Interviewer: The target is an SRPBCC family protein from unclassified Prevotella.

Target sequence: MARYKGNTVAIARPIETVYDRVSDLSGYQQYVDRLPDDIKAKIGDVVFEPDAIYIGTPMGKVALKMTEKNRPADVKFEAQGSPVPLSVKLQLEAPEAEKTLLTPVVEVEVPGMMLPFVGPKMQSAADQLSTLIGNLFGGALS

Starting binder: EEEEEEEEEAEEEFFLADDDELDKWLDYFFDVADRIIMILALLFAEDAGSLTKVVQAFLDRKRRAKERLQ

This is the structural model for those sequences.
Amino acid sequence: MARYKGNTVAIARPIETVYDRVSDLSGYQQYVDRLPDDIKAKIGDVVFEPDAIYIGTPMGKVALKMTEKNRPADVKFEAQGSPVPLSVKLQLEAPEAEKTLLTPVVEVEVPGMMLPFVGPKMQSAADQLSTLIGNLFGGALS
Amino acid sequence: EEEEEEEEEAEEEFFLADDDELDKWLDYFFDVADRIIMILALLFAEDAGSLTKVVQAFLDRKRRAKERLQ
Repeated sequence: MARYKGNTVAIARPIETVYDRVSDLSGYQQYVDRLPDDIKAKIGDVVFEPDAIYIGTPMGKVALKMTEKNRPADVKFEAQGSPVPLSVKLQLEAPEAEKTLLTPVVEVEVPGMMLPFVGPKMQSAADQLSTLIGNLFGGALS
Repeated sequence: EEEEEEEEEAEEEFFLADDDELDKWLDYFFDVADRIIMILALLFAEDAGSLTKVVQAFLDRKRRAKERLQ
């Protein structure tokens, strides 16, 4: 099991607000369905359920399921149908009432000989998730 | 007088080469990981404008990476 932590992101929201947003995905399907057609085509085939996301890929379907929910501290998504065991955990911390620190953690299970090929990408993915989330919120620190 | 074409070149060699299979497998896995990261980031979007900008920026990066393989 290899673990890769992304940069911690500051979100100018209470921790319960952040947690509840990402731990119950009811309604996200309608949100995605209202996107411009060219953006929806680029996101691809995706179906949201309250605690799972189903992703169509050219090689098959992947289910991203919430397998751990520890409100309000963390939620873990595990990919089913991925070529290797892969999970993303969102770790949350509240230094203040209106501020949340979020750290993404990517875990992958590959043989040690595969780590040189897989590890750099997983670290990059964890950091990219941090960057995208930070840009989306534009929190008090940005 | 047309020559009979024997275009059975590299296609007869589509058999399983370990390096080629590994590269295709890595490409698929990395694409899955990229999709997961993009989708998880979208969960944090508070409005359609922000969501659209992030999707576009993410996909522009992928397109540039593909063009480097040319």

Designer: Every structure and effect on binding here is a model's prediction, not a measurement.

Interviewer: Do R35K, I36L and A48L together impair binding?

Designer: Yes, predicted binding is impaired. The binder's Arg35 hydrogen-bonds to the backbone of target Ile43 and Gly56, which the shorter lysine only grazes. Leu36 and Leu48 add contacts but apparently don't compensate, though no mutation is tested alone. We keep the starting design.

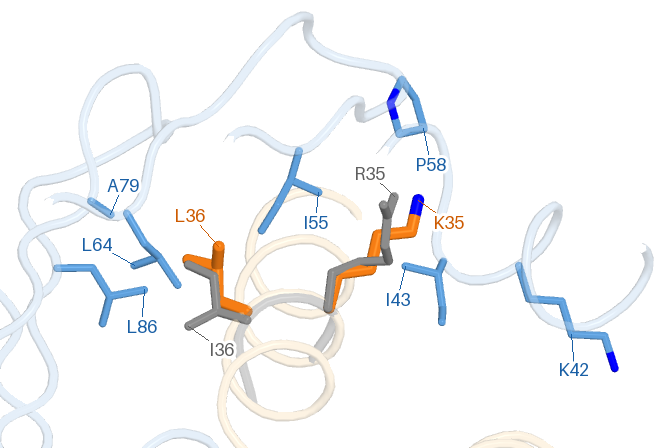
R35K and I36L near target Ile43, Ile55 and Leu64, with old side chains gray, new ones orange and target residues blue. In every panel, a dashed line is a polar contact in that particular model; the text goes by what most predictions agree on, which may be fewer bonds.

Interviewer: Does the E4T, F14W, I37V mutant bind more tightly or more loosely than the best design so far?

Designer: Neither; it is predicted to bind about as well, so we don't keep it. Valine, though smaller than isoleucine, still reaches target Ala125, Gln128 and Leu129. The binder's Trp14 picks up target Met114, while position 4 stays out of contact.

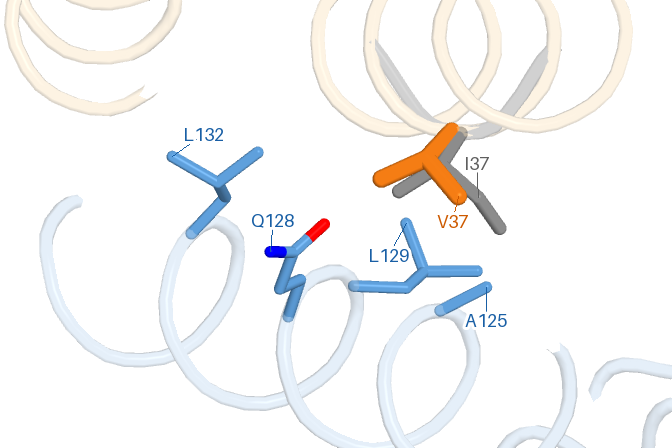
I37V beside target Ala125, Gln128 and Leu129.

Interviewer: Would F14W with I39L be a step backward?

Designer: No, the prediction is more like standing still. The binder's Leu39 keeps target Ile53 and Ile55 and trades Phe48 for Val46, so this greasy patch seems to accept either isomer. Trp14 makes no lasting contact this time. Neither mutation is kept.

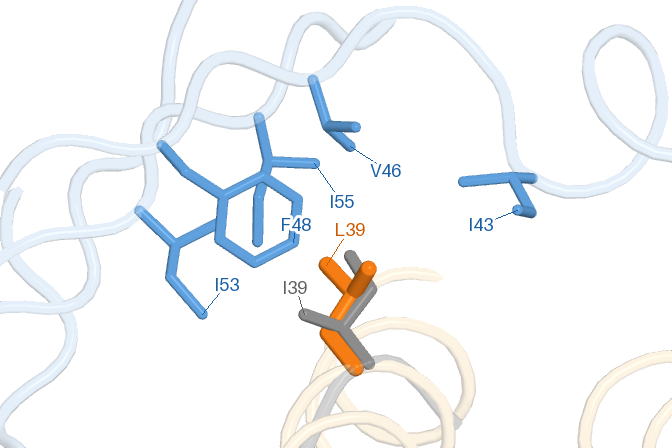
I39L among target Val46, Phe48, Ile53 and Ile55.

Interviewer: Is the E2Y, E3K mutant a poorer binder?

Designer: No, an equivalent one in the model, and we leave it behind. Both positions lie in the binder's N-terminal tail and don't engage the target before or after, which may be why even a charge reversal matters little.

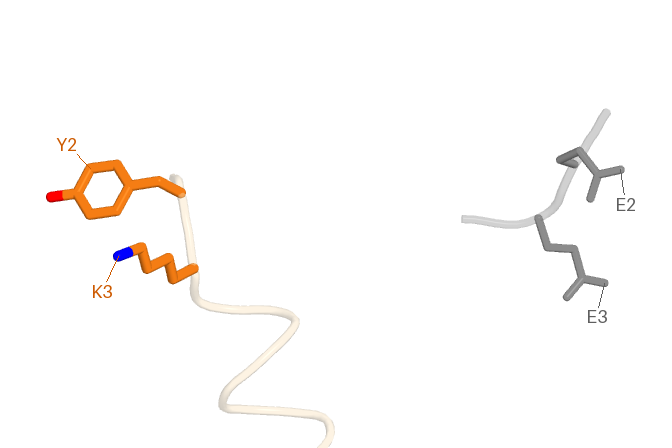
E2Y and E3K, with the old binder laid onto the new pose and no target residue close enough to draw.

Interviewer: Do L43D and F44Y impair binding?

Designer: Yes, predicted binding suffers badly, and the model cannot place the binder reliably. Originally, binder Leu43 rests against target Leu25 and Tyr28, and Phe44 fills a pocket including target Ile11, Val22, Leu102 and Ile133. Burying a charge or a hydroxyl there is probably costly, and either could be responsible. We drop both.

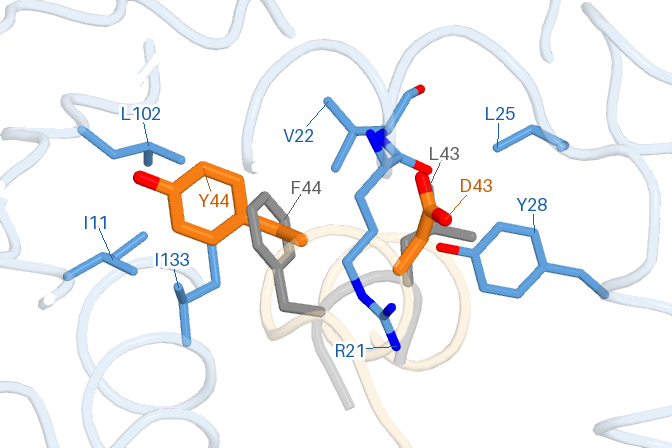
L43D and F44Y laid onto the earlier design's pose, near target Val22, Leu25, Tyr28 and Ile133.

Interviewer: With E7V and L22R, is binding tighter or looser?

Designer: About the same, by prediction, so neither stays. Binder position 22 shifts from target Met114 to Phe117, suggesting a site open enough for arginine's charge. Position 7, in the tail, remains free of the target.

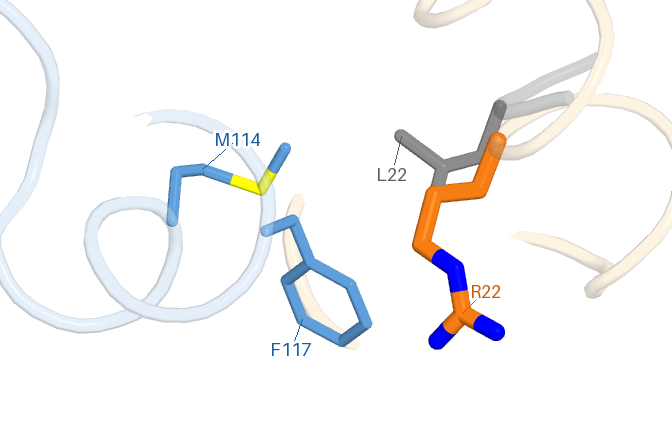
L22R beside target Met114 and Phe117.

Interviewer: Would F44M with Q56R be a step backward?

Designer: Yes, modelled binding worsens, and the pair is dropped. Methionine keeps target Val22 and Ile133 but loses Ile11, Leu90 and Leu102, so the flexible chain probably fills the pocket less well than the ring. Binder position 56 goes from brushing target Ile39 to resting against it.

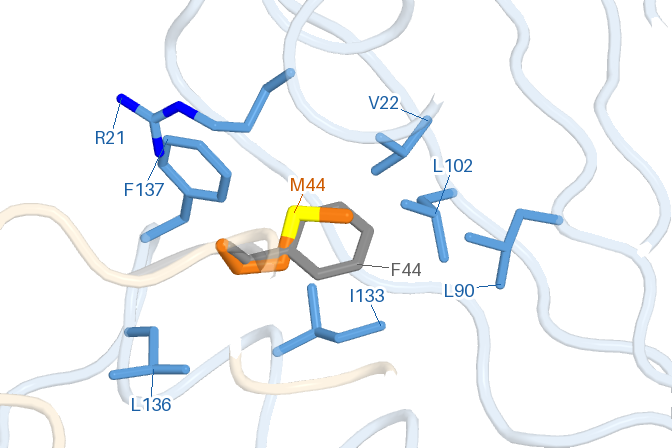
F44M among target Val22, Leu90, Leu102 and Ile133.

Interviewer: Is the Y28F, F44W, D47N mutant a poorer binder?

Designer: Yes, far poorer in the prediction, with no trustworthy placement, so we discard it. Tryptophan may be too large for the pocket that holds the binder's Phe44. However, binder Tyr28, against target Met59 and Pro83, and Asp47, with a backbone hydrogen bond to target Tyr31, also change, so the cause is uncertain.

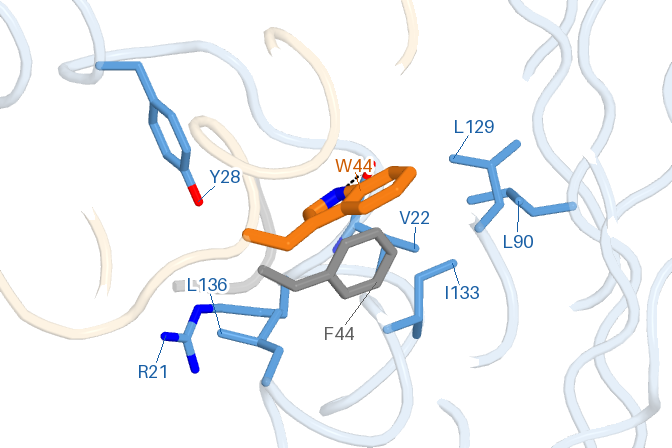
F44W near target Val22, Leu90, Leu129 and Ile133.

Interviewer: Do D34A and L43I impair binding?

Designer: Yes, the model expects weaker binding. Alanine removes the salt bridge from binder Asp34 to target Lys121. The binder's Ile43 keeps leucine's contacts and adds target Val22, so the lost charge pair is the more visible suspect, though it isn't isolated. The starting design stands.

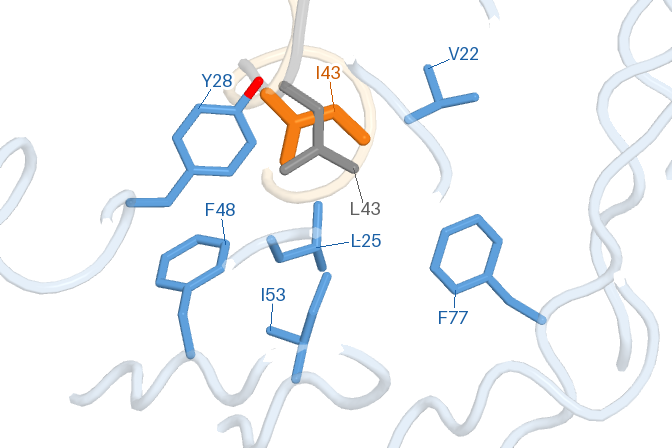
L43I beside target Val22, Leu25 and Tyr28.

Interviewer: Does the R35Q, R61E mutant bind more tightly or more loosely?

Designer: Neither, as predicted, and it isn't kept. Glutamine preserves arginine's hydrogen bonds to the backbone of target Ile43 and Gly56, which lysine lost. That suggests suitable donors matter more here than positive charge. Binder position 61 only skims target Gln128 with either charge.

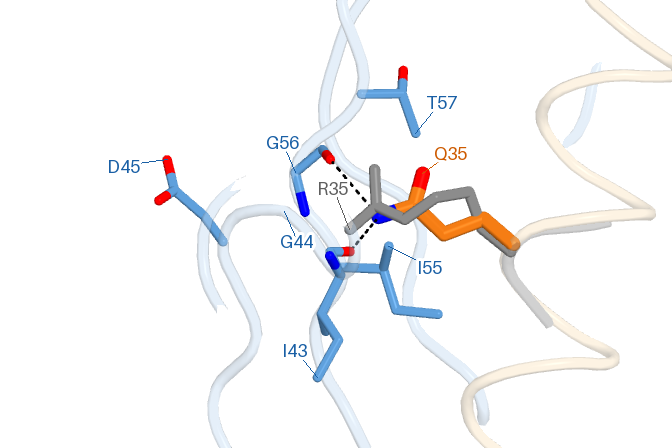
R35Q near target Ile43, Ile55 and Gly56.

Interviewer: Would Y28I with V54I be a step backward?

Designer: No, predicted binding holds level, and we keep neither. The binder's Ile28 retains target Met59 but gives up Pro83, so the aromatic ring looks dispensable. On the second helix, Ile54 retains target Leu136 and lets go of Leu132.

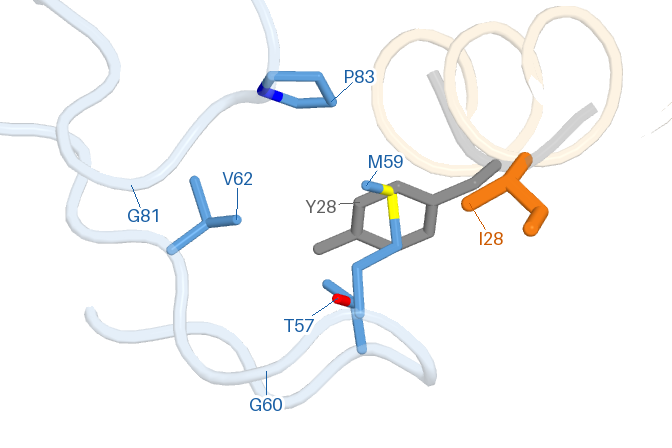
Y28I near target Met59 and Pro83.

Interviewer: Is the E7V, L43P mutant a poorer binder?

Designer: No, it is predicted to be far better, and becomes the best design so far. Val7 still doesn't engage the target, and E7V appeared in a neutral mutant, so proline is the likely cause. At the end of the binder's first helix, it trades target Leu25 for Tyr31 and stays against Tyr28, while neighboring binder Ile39 and Leu42 also gain contacts with these tyrosines. Proline's rigid ring suits aromatic faces and may steady the turn.

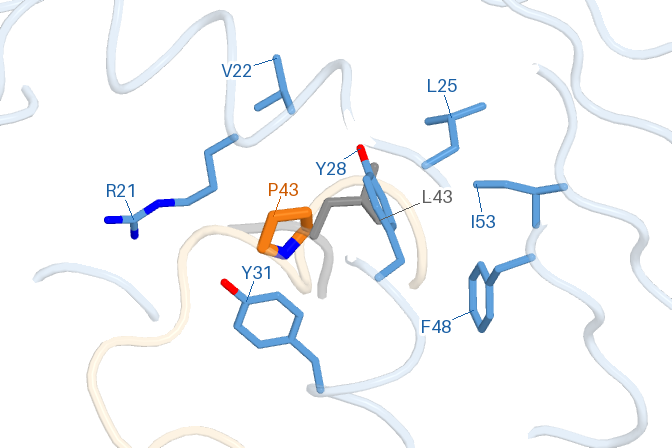
L43P near target Arg21, Tyr28 and Tyr31.

Interviewer: On that background, do E4T and V54L impair binding?

Designer: Yes, predicted binding falls sharply, so both go. The binder's Val54 now sits against target Asn135, Leu136 and Leu141; leucine keeps Leu136 but exchanges the others for Leu132. Since Thr4 is out of contact and was tolerated earlier, suspicion falls on leucine's shape.

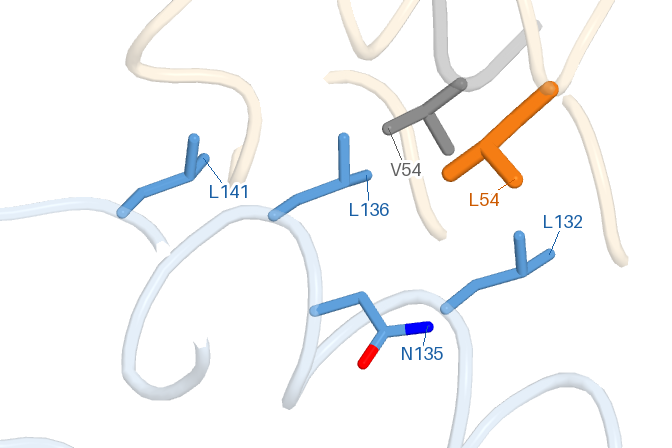
V54L near target Leu132, Asn135, Leu136 and Leu141.

Interviewer: Do E3K and R63E make binding tighter or looser?

Designer: Neither; the computed result is about the same. Both reverse charges at binder positions that have no lasting partner on the target, before or after. They aren't carried forward.

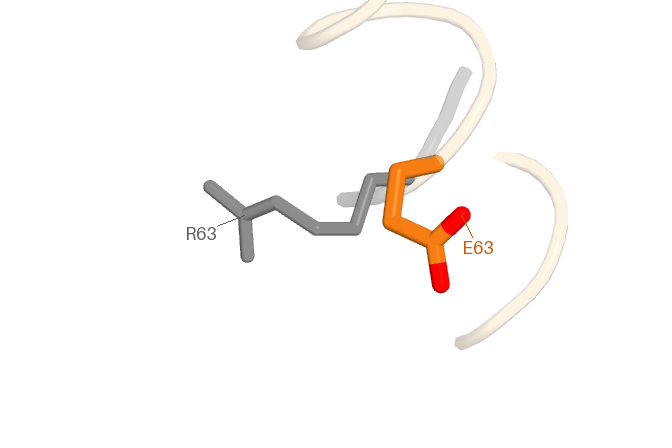
R63E, with no target residue close enough to draw.

Interviewer: Would F14L with A41Y be a step backward?

Designer: Yes, a large one in the prediction, which yields no dependable binding arrangement. The binder's Ala41 lies against target Leu132, where a tyrosine probably has no room. Phe14 is outside the steady interface, making it the less likely cause. We drop both.

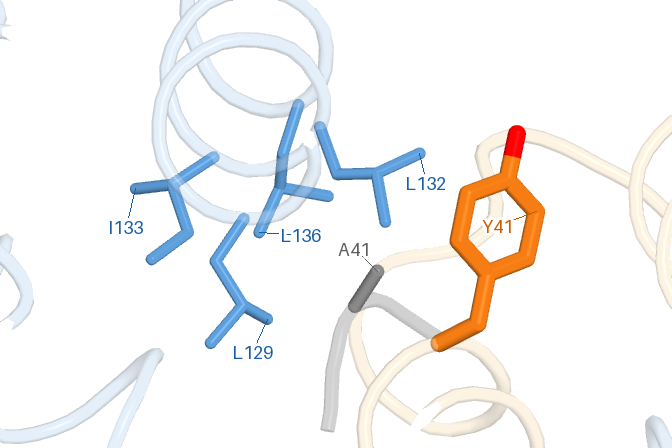
A41Y near target Leu129, Leu132 and Ile133.

Interviewer: Is the E5P, Q56R, L59I mutant a poorer binder?

Designer: No, it is predicted to bind better, and becomes the best design so far. The binder's Arg56 keeps target Ile39 and adds a salt bridge to Asp38. Ile59 keeps target Lys42 and also reaches Ile39, while Pro5 makes no contact. The charge pair plausibly helps, but credit can't be divided, and Q56R fared worse alongside F44M, without that bridge.

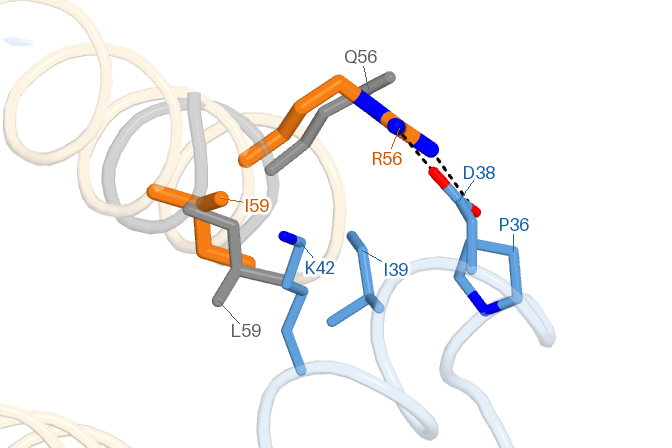
Q56R and L59I near target Asp38, Ile39 and Lys42.

Interviewer: Do E2Y and V54L impair binding?

Designer: Yes, severely, according to the model. The binder's Leu54 touches target Asn135 and Leu136 just as valine does, and Tyr2 stays clear, so their contacts don't explain it. Still, V54L has now fared badly with different, previously tolerated partners. Isoleucine was accepted on the starting background, hinting that this site prefers branching next to the backbone.

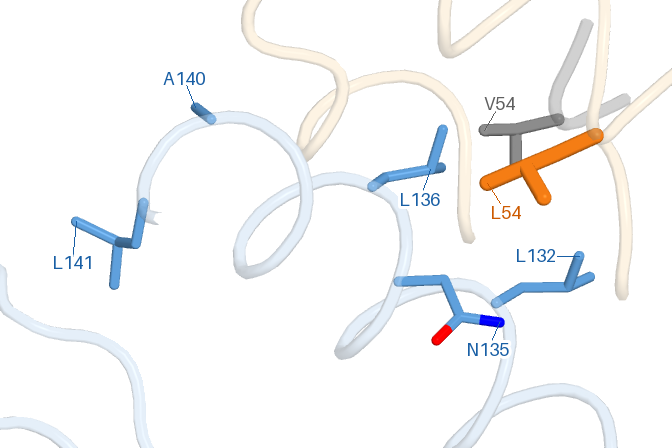
V54L near target Asn135 and Leu136.

Interviewer: Which design is best overall?

Designer: The one carrying E5P, E7V, L43P, Q56R and L59I. It is predicted to bind far better than the start, with a confidently modelled interface.

Final binder: EEEEPEVEEAEEEFFLADDDELDKWLDYFFDVADRIIMILALPFAEDAGSLTKVVRAFIDRKRRAKERLQ

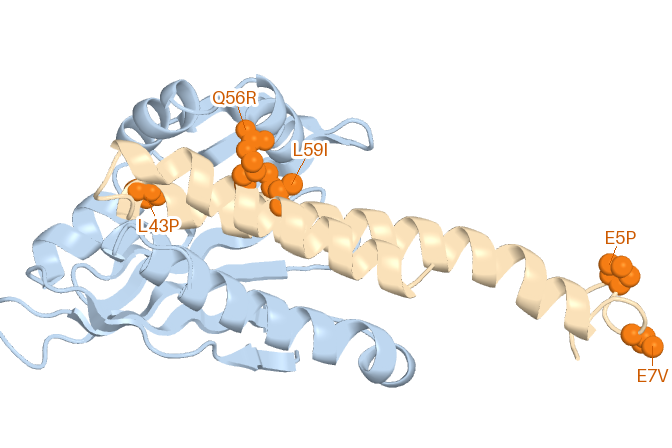
The final complex, with the target pale blue, the binder pale orange and side chains that differ from the start as orange spheres.

Interviewer: What does this target want from a binder?

Designer: The predictions favor a largely hydrophobic first helix, with binder Phe29, Ile36, Ile37, Ile39 and Leu40 lying against the target's nonpolar surface. At its end, they favor a small residue at 41, proline at 43 against target Tyr28, and phenylalanine at 44 in the pocket around target Val22 and Ile133. The second helix does well with valine at 54 against target Leu136, and isoleucine at 59.

Among polar contacts, the favored design has a hydrogen-bond donor at binder position 35 for the target's backbone, Glu46 pairing with target Arg13 and Arg21, and Arg56 pairing with target Asp38. Substitutions in the binder's tail seem to matter little.

The predictions argue against bulk at binder position 41, aspartate at 43, replacing Phe44, and leucine at 54, and more tentatively against lysine at 35 or losing Asp34. Each warning rests on mutations made in combination.